Biochemist: A protein surface that mixes aromatic and aliphatic side chains with arginines poses a chemical problem: a binder has to displace water from greasy and charged groups side by side. Our target, a GIY-YIG domain-containing protein from Eubacteriales, has such a site, and the binder is a nanobody.

The target sequence is: MYYVYILANATNVAIYTGVTRDLVRRVAQHRAHADPASYTARYDITKLVYFEATPSIQSAIAREKQIKSWSRKRKNALVNRRNPGWTDLYPTL

The starting nanobody is: QLQLVESGGGLVQAGGSMRLSCAASRNVEYDLMGWHRQAPGKQRELVAKILWELINYADSVKGRFTISRDNTKNTVYLQMNSLKVEDTAVYYCAAHNIALKKEYWGQGTQVTVSS

Backbone model:
Amino acid sequence: MYYVYILANATNVAIYTGVTRDLVRRVAQHRAHADPASYTARYDITKLVYFEATPSIQSAIAREKQIKSWSRKRKNALVNRRNPGWTDLYPTL
Amino acid sequence: QLQLVESGGGLVQAGGSMRLSCAASRNVEYDLMGWHRQAPGKQRELVAKILWELINYADSVKGRFTISRDNTKNTVYLQMNSLKVEDTAVYYCAAHNIALKKEYWGQGTQVTVSS
């Protein structure tokens, strides 16, 4: 399975979209600031607010690109469909 | 409040199959749903959990048990195949509401596997 995911900072102002084969490991890397020069480390974007899964890597990459191209309003709508509270989902993994 | 009612337990021979159901009193789409079990003299252990597409199993049941749900019926299922005597336990349905930080438990259903 491949995951397309969205992270947010504590105030939900800054978000980040990514793709991974291992959601638990990848989100843990963001939370630990494994790359301190990264955008997510610089702005403390560590709260997992959304994910979806697909068996196809090509579909996951295309979906990530699609989501990244959207307005913030449209990205917010996607998160709101599954997680209207913008609650941190990492503890559920 | 959330009420959870398990059903489907009973007596089954080793190698047999059984499906448990957990009926919820409201929509549980946003809850982390799970099955736990407690054998006599042992601590309660996680068997399986589900949130959207994310599913996890205890190592002891991987490949034999399947968790699923039907959100239109507010019901979570546990399909148990290739049952072993070691699977004998009271099985509990649980819901964890992440936003409220509340846990809800059913009263349990007995599963007995005879050899």

What kind of evidence do we have?

Structural biologist: All structures and binding outcomes here are computed predictions, with no experimental measurement behind them. Each mutant is compared with the baseline, meaning the best design so far. Numbering is sequential along each chain and follows no antibody scheme.

Biochemist: What does W52D+N56I do, in the binder's CDR2 loop?

Structural biologist: It is predicted to be harmful. Binder W52 lies against target F51, R82 and L89, while binder N56 only grazes target L93. The mutant has no reliable bound pose. Replacing a broad ring with a small carboxylate plausibly suits those mostly greasy neighbours poorly, but this pair cannot separate the two mutations.

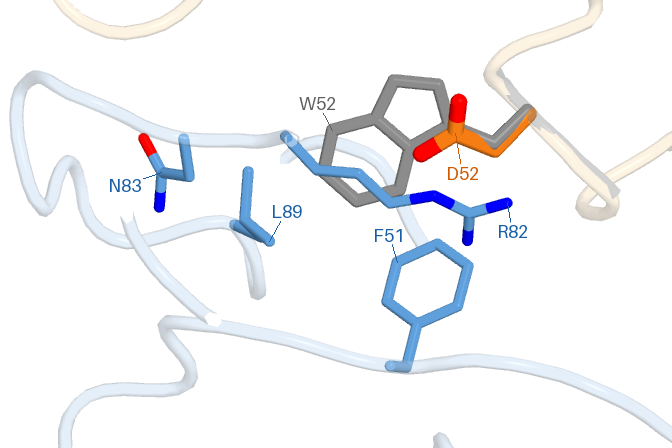
W52D laid onto the earlier design's pose, with the old side chain gray, the new one orange and target F51, R82, N83 and L89 blue. In every panel, a dashed line is a polar contact in that particular model; the text follows the consensus of the predictions, so the two can differ.

Biochemist: And L51N, in the same loop?

Structural biologist: That mutant is less likely to bind, by the model. The leucine rests against target T92, and with asparagine the binder cannot be placed with confidence. The side chains are similar in size, so I suspect polarity is the trouble.

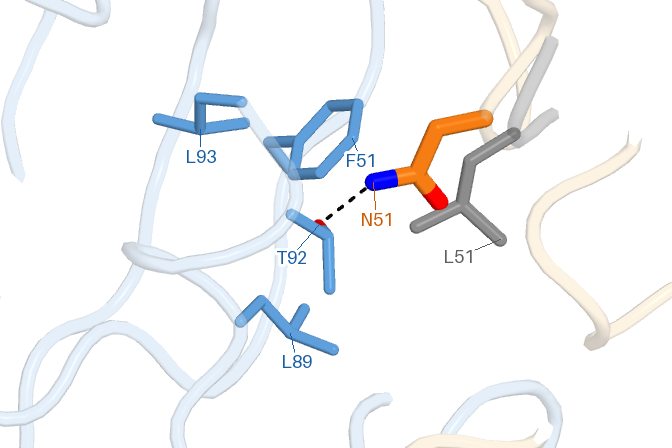
L51N with target F51, L89, T92 and L93.

Biochemist: W52F keeps an aromatic ring. How does it fare?

Structural biologist: It is predicted to be harmful in this baseline. The pose becomes uncertain, so I cannot describe new contacts. Perhaps the smaller ring covers too little of target F51, R82 and L89 to hold this version of the binder in place.

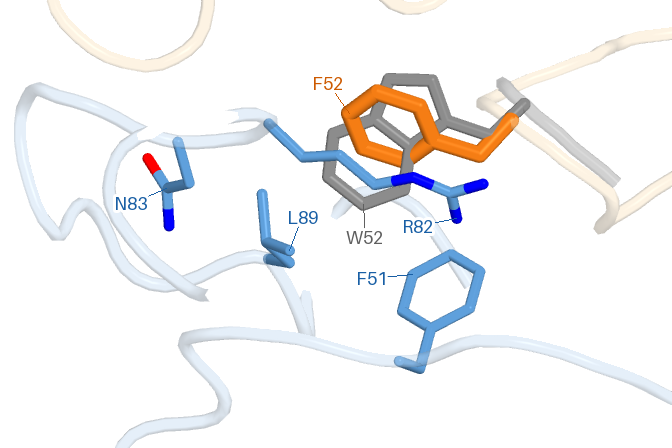
W52F with target F51, R82, N83 and L89.

Biochemist: What about L54D, further along CDR2?

Structural biologist: By the model, binding is less likely. Binder L54 nestles among target Y3, F51 and L93, and no dependable pose emerges with aspartate. A carboxylate there would probably give up its water with no positive charge to compensate.

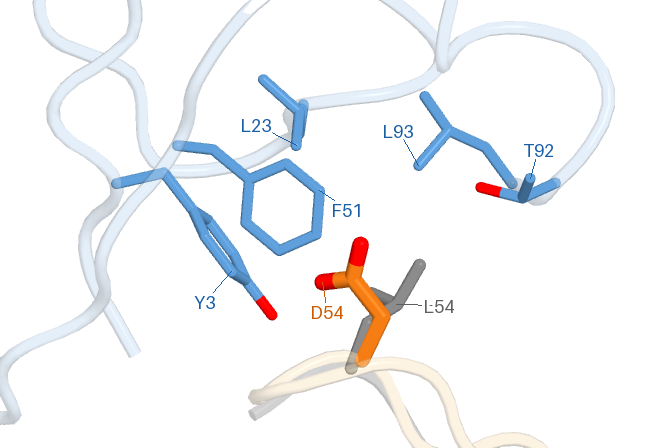
L54D laid onto the earlier design's pose, with target Y3, L23, F51, T92 and L93.

Biochemist: What happens with Y30L+A99L, in CDR1 and CDR3 respectively?

Structural biologist: The pair is predicted to be very helpful and becomes the baseline. Binder Y30 leans on target R82 and hydrogen-bonds to the backbone of target R81; L30 keeps the R82 contact without that bond. Binder A99 brushes target T87, and L99 brushes both G85 and T87. Leucine may fit well along the hydrocarbon stem of the arginine, but these modest changes hardly explain so large a gain, and neither mutation can take the credit alone.

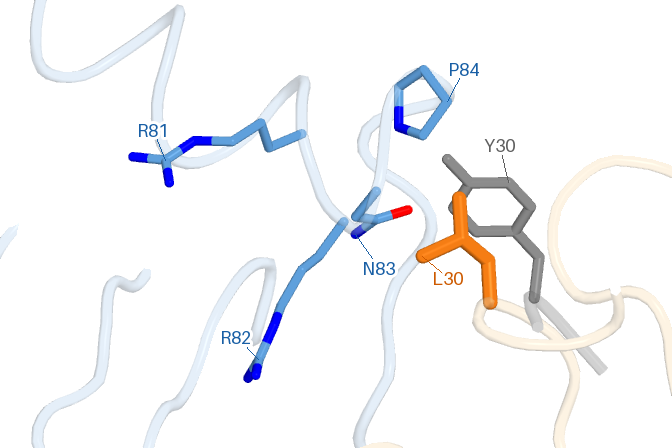
Y30L with target R81, R82, N83 and P84.

Biochemist: From there, how does L30Q compare?

Structural biologist: It is predicted to be harmful. Glutamine still lies against target R82, and binder L51 gains a contact with target T92, so the contacts alone do not explain it. Position 30 may prefer a nonpolar tip.

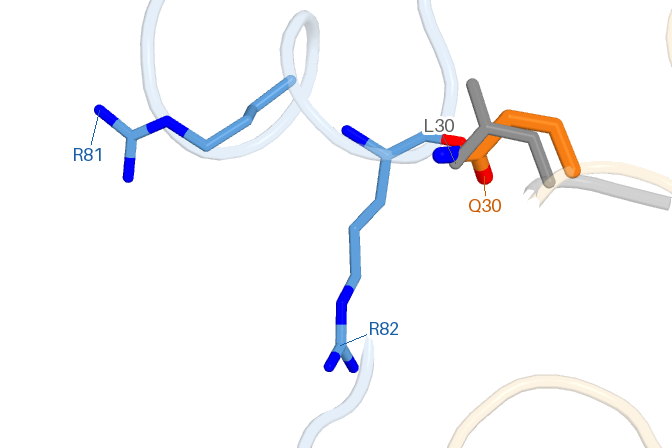
L30Q with target R81 and R82.

Biochemist: What does N56I do by itself?

Structural biologist: This mutant is more likely to bind, by the model, and is carried forward. Where asparagine only skims target L93, isoleucine settles against it, and hydrocarbon meeting hydrocarbon is a likely reason for the gain. That also points to W52D as the trouble in the earlier pair, although the baseline differs.

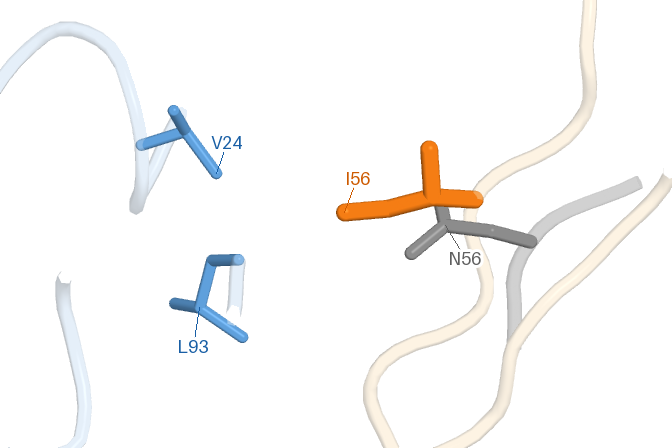
N56I with target V24 and L93.

Biochemist: And I56F+E103T?

Structural biologist: Together they are predicted to be very harmful. Binder I56 contacts target L93, whereas F56 finds no lasting partner, and binder K49 also loses its packing against L93. Position 103, in CDR3, has no stable target contact with either side chain. The rigid ring may fit poorly, but I cannot exclude an effect of E103T.

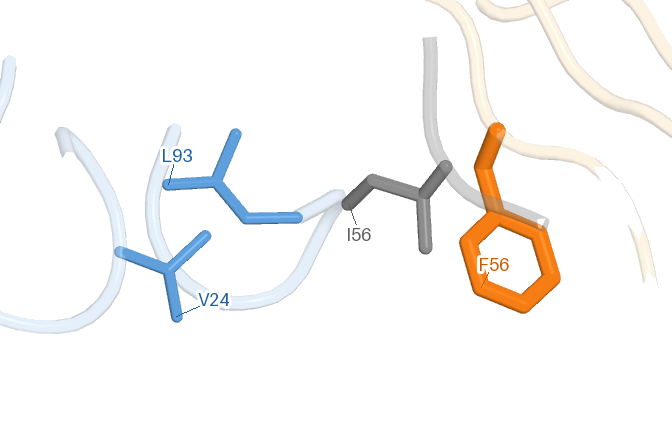
I56F with target V24 and L93.

Biochemist: What comes of L54P?

Structural biologist: The mutant is far less likely to bind, by the model, and has no trustworthy pose. Proline removes the side chain that reaches target Y3, F51 and L93. It also restricts the backbone, so it may distort the loop too.

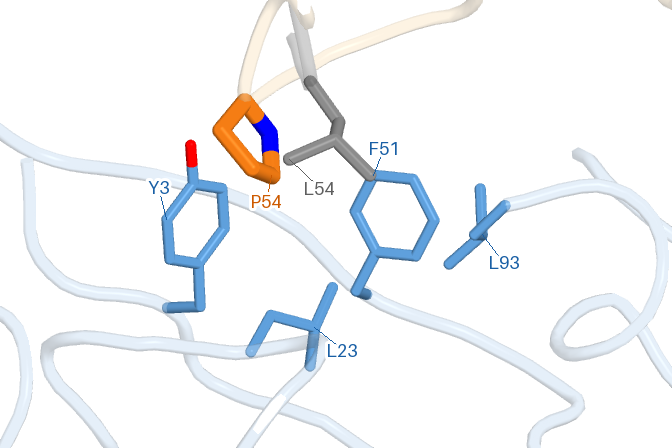
L54P laid onto the earlier design's pose, with target Y3, L23, F51 and L93.

Biochemist: And I55P, one residue along?

Structural biologist: That one is predicted to be helpful and joins the baseline. Binder I55 has no persistent target contact, and P55 touches target Y3 only lightly. Elsewhere, binder L51 gains contacts with target L89 and L93, while binder L32 loses target T92. My inference is that proline favors a loop shape that presents its neighbours better.

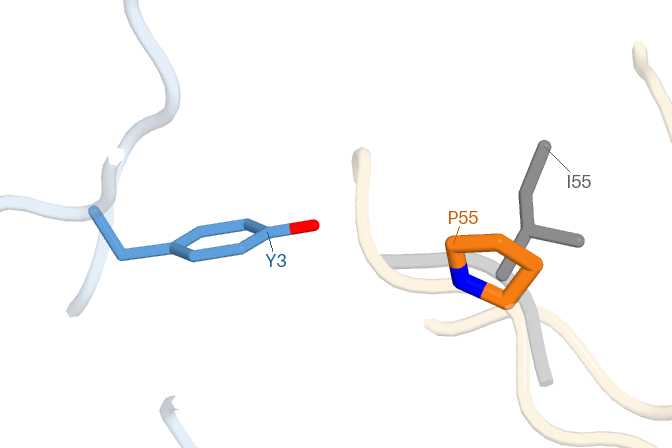
I55P with target Y3.

Biochemist: Back in CDR1, what does L30K do?

Structural biologist: It makes binding less likely, by the model. Leucine's close contact with target R82 gives way to glancing contacts with R81 and R82. Lysine brings a positive charge toward those arginines, so repulsion may add to the lost packing.

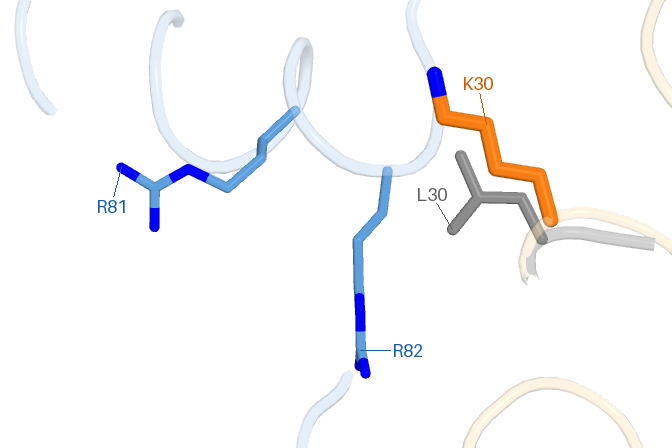
L30K with target R81 and R82.

Biochemist: How does L54V, a shorter aliphatic side chain, turn out?

Structural biologist: It is predicted to be very harmful. Valine keeps target F51 and picks up A53, but loses Y3 and L93. Binder L51 also loses target L89 and L93, and binder W52 loses target N83. In exchange, binder L32 regains target T92, and W52 hydrogen-bonds to the backbone of target R82. Hydrophobicity alone seems insufficient, and leucine's reach and shape probably matter.

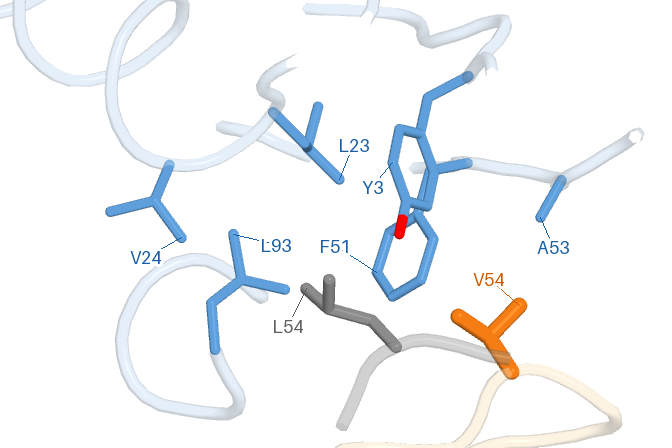
L54V with target Y3, L23, V24, F51, A53 and L93.

Biochemist: What about a negative charge, with L30E?

Structural biologist: By the model, that mutant is far less likely to bind. Glutamate does form a salt bridge with target R82, in place of leucine's packing. An ion pair may not repay the cost of shedding water from its charges. Taken with glutamine and lysine, this suggests that nonpolar contact is what counts here.

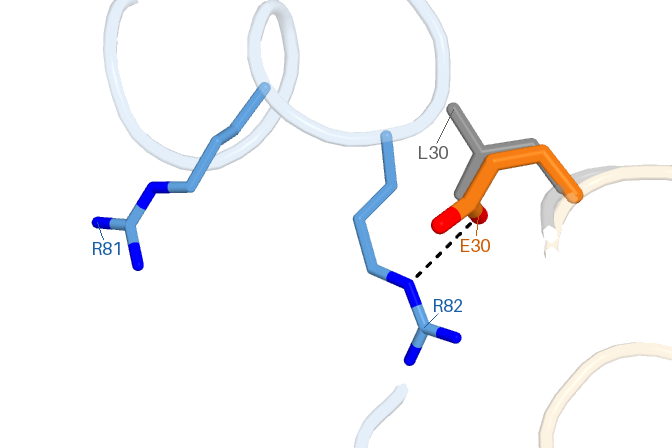
L30E with target R81 and R82.

Biochemist: How does W52F behave in the present baseline?

Structural biologist: Here it is predicted to be harmless, ranking about level, and the baseline keeps tryptophan. Binder W52 now contacts target Y50, F51, R82, N83 and L89. Phenylalanine retains F51, R82 and L89, and binder I98 gains target T92. Since the same mutation is harmful in the starting design's prediction, the intervening changes may give the interface enough support to tolerate a smaller ring.

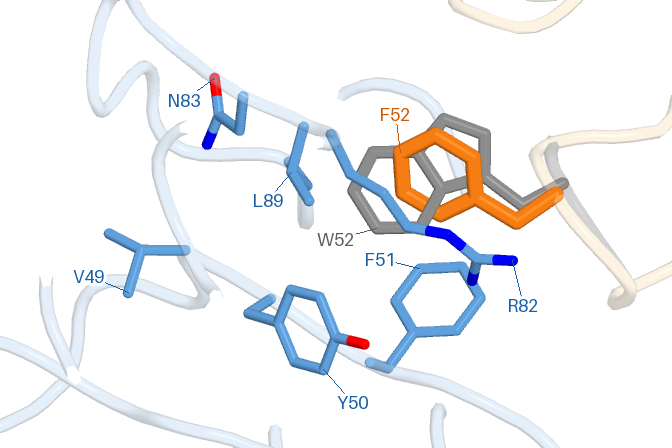
W52F with target V49, Y50, F51, R82, N83 and L89.

Biochemist: And W52G+I56E?

Structural biologist: That combination is predicted to be very harmful, with no convincing bound arrangement. Glycine removes the whole ring that lies against target F51, R82 and their neighbours. Glutamate puts a charge where binder I56, in this baseline, lightly touches target V24 and L93. Either could hurt, and their shares are unknown.

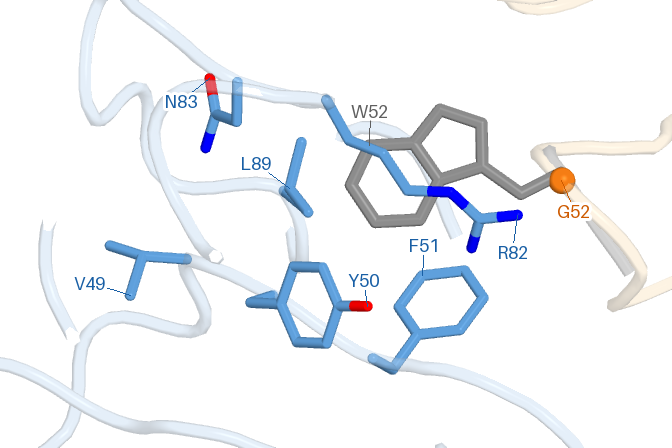
W52G laid onto the earlier design's pose, with target V49, Y50, F51, R82, N83 and L89.

Biochemist: What does L54Y give?

Structural biologist: A mutant that is less likely to bind, by the model. Tyrosine keeps target F51, trades Y3 and L93 for E52 and A53, and hydrogen-bonds to the A53 backbone. Binder L30 gains target P84, and binder L32 and L51 gain target T92. However, binder K49 and L51 lose their packing against target L93, and L51 also loses target L89. The larger ring appears to shift the binder away from those target leucines.

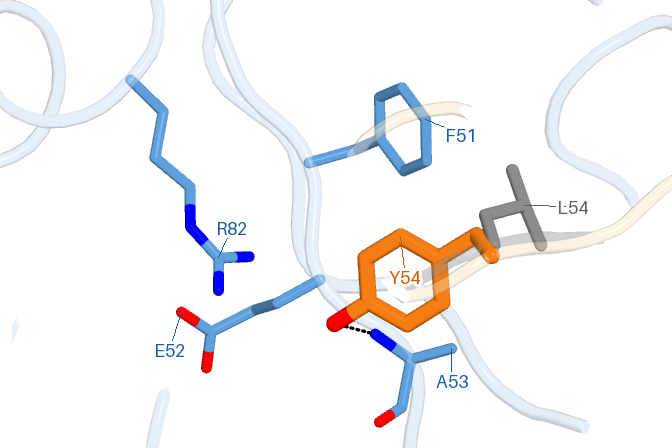
L54Y with the old binder laid onto the new pose, showing target F51, E52, A53 and R82.

Biochemist: Which design ranks best overall?

Structural biologist: The one carrying Y30L+I55P+N56I+A99L. By the model, it is far more likely to bind than the start, and its interface is predicted with confidence.

Its sequence is: QLQLVESGGGLVQAGGSMRLSCAASRNVELDLMGWHRQAPGKQRELVAKILWELPIYADSVKGRFTISRDNTKNTVYLQMNSLKVEDTAVYYCAAHNILLKKEYWGQGTQVTVSS

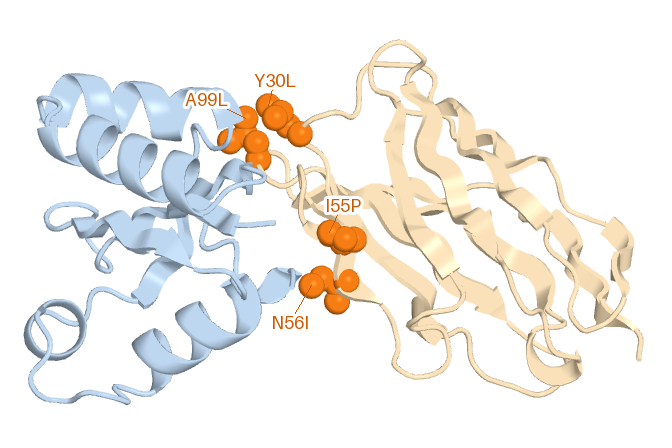
The whole final complex, with the target pale blue, the binder pale orange and the side chains that differ from the start as orange spheres.

Biochemist: So what does this target want from a binder?

Structural biologist: The predictions favor a closely fitted, largely nonpolar CDR2 over target Y3, F51, L89 and L93. Binder position 54 does best with leucine, ahead of valine, tyrosine, proline and aspartate. Position 52 favors an aromatic ring, with tryptophan the safer choice, and position 51 favors leucine over asparagine. Proline at 55 and isoleucine at 56 are also preferred, though their direct contacts end up light. In CDR1, leucine at 30 is favored against target R82.

Around that core, binder E53 forms a salt bridge with target R82, binder K49 hydrogen-bonds to the backbone of target T92 and L93, and binder I98 rests on target T87 and L89, though no mutant tests those positions. The predictions argue against charged or amide side chains at binder position 30, against changing the shape of 54, and against assuming that a new hydrogen bond or salt bridge makes up for lost nonpolar contact.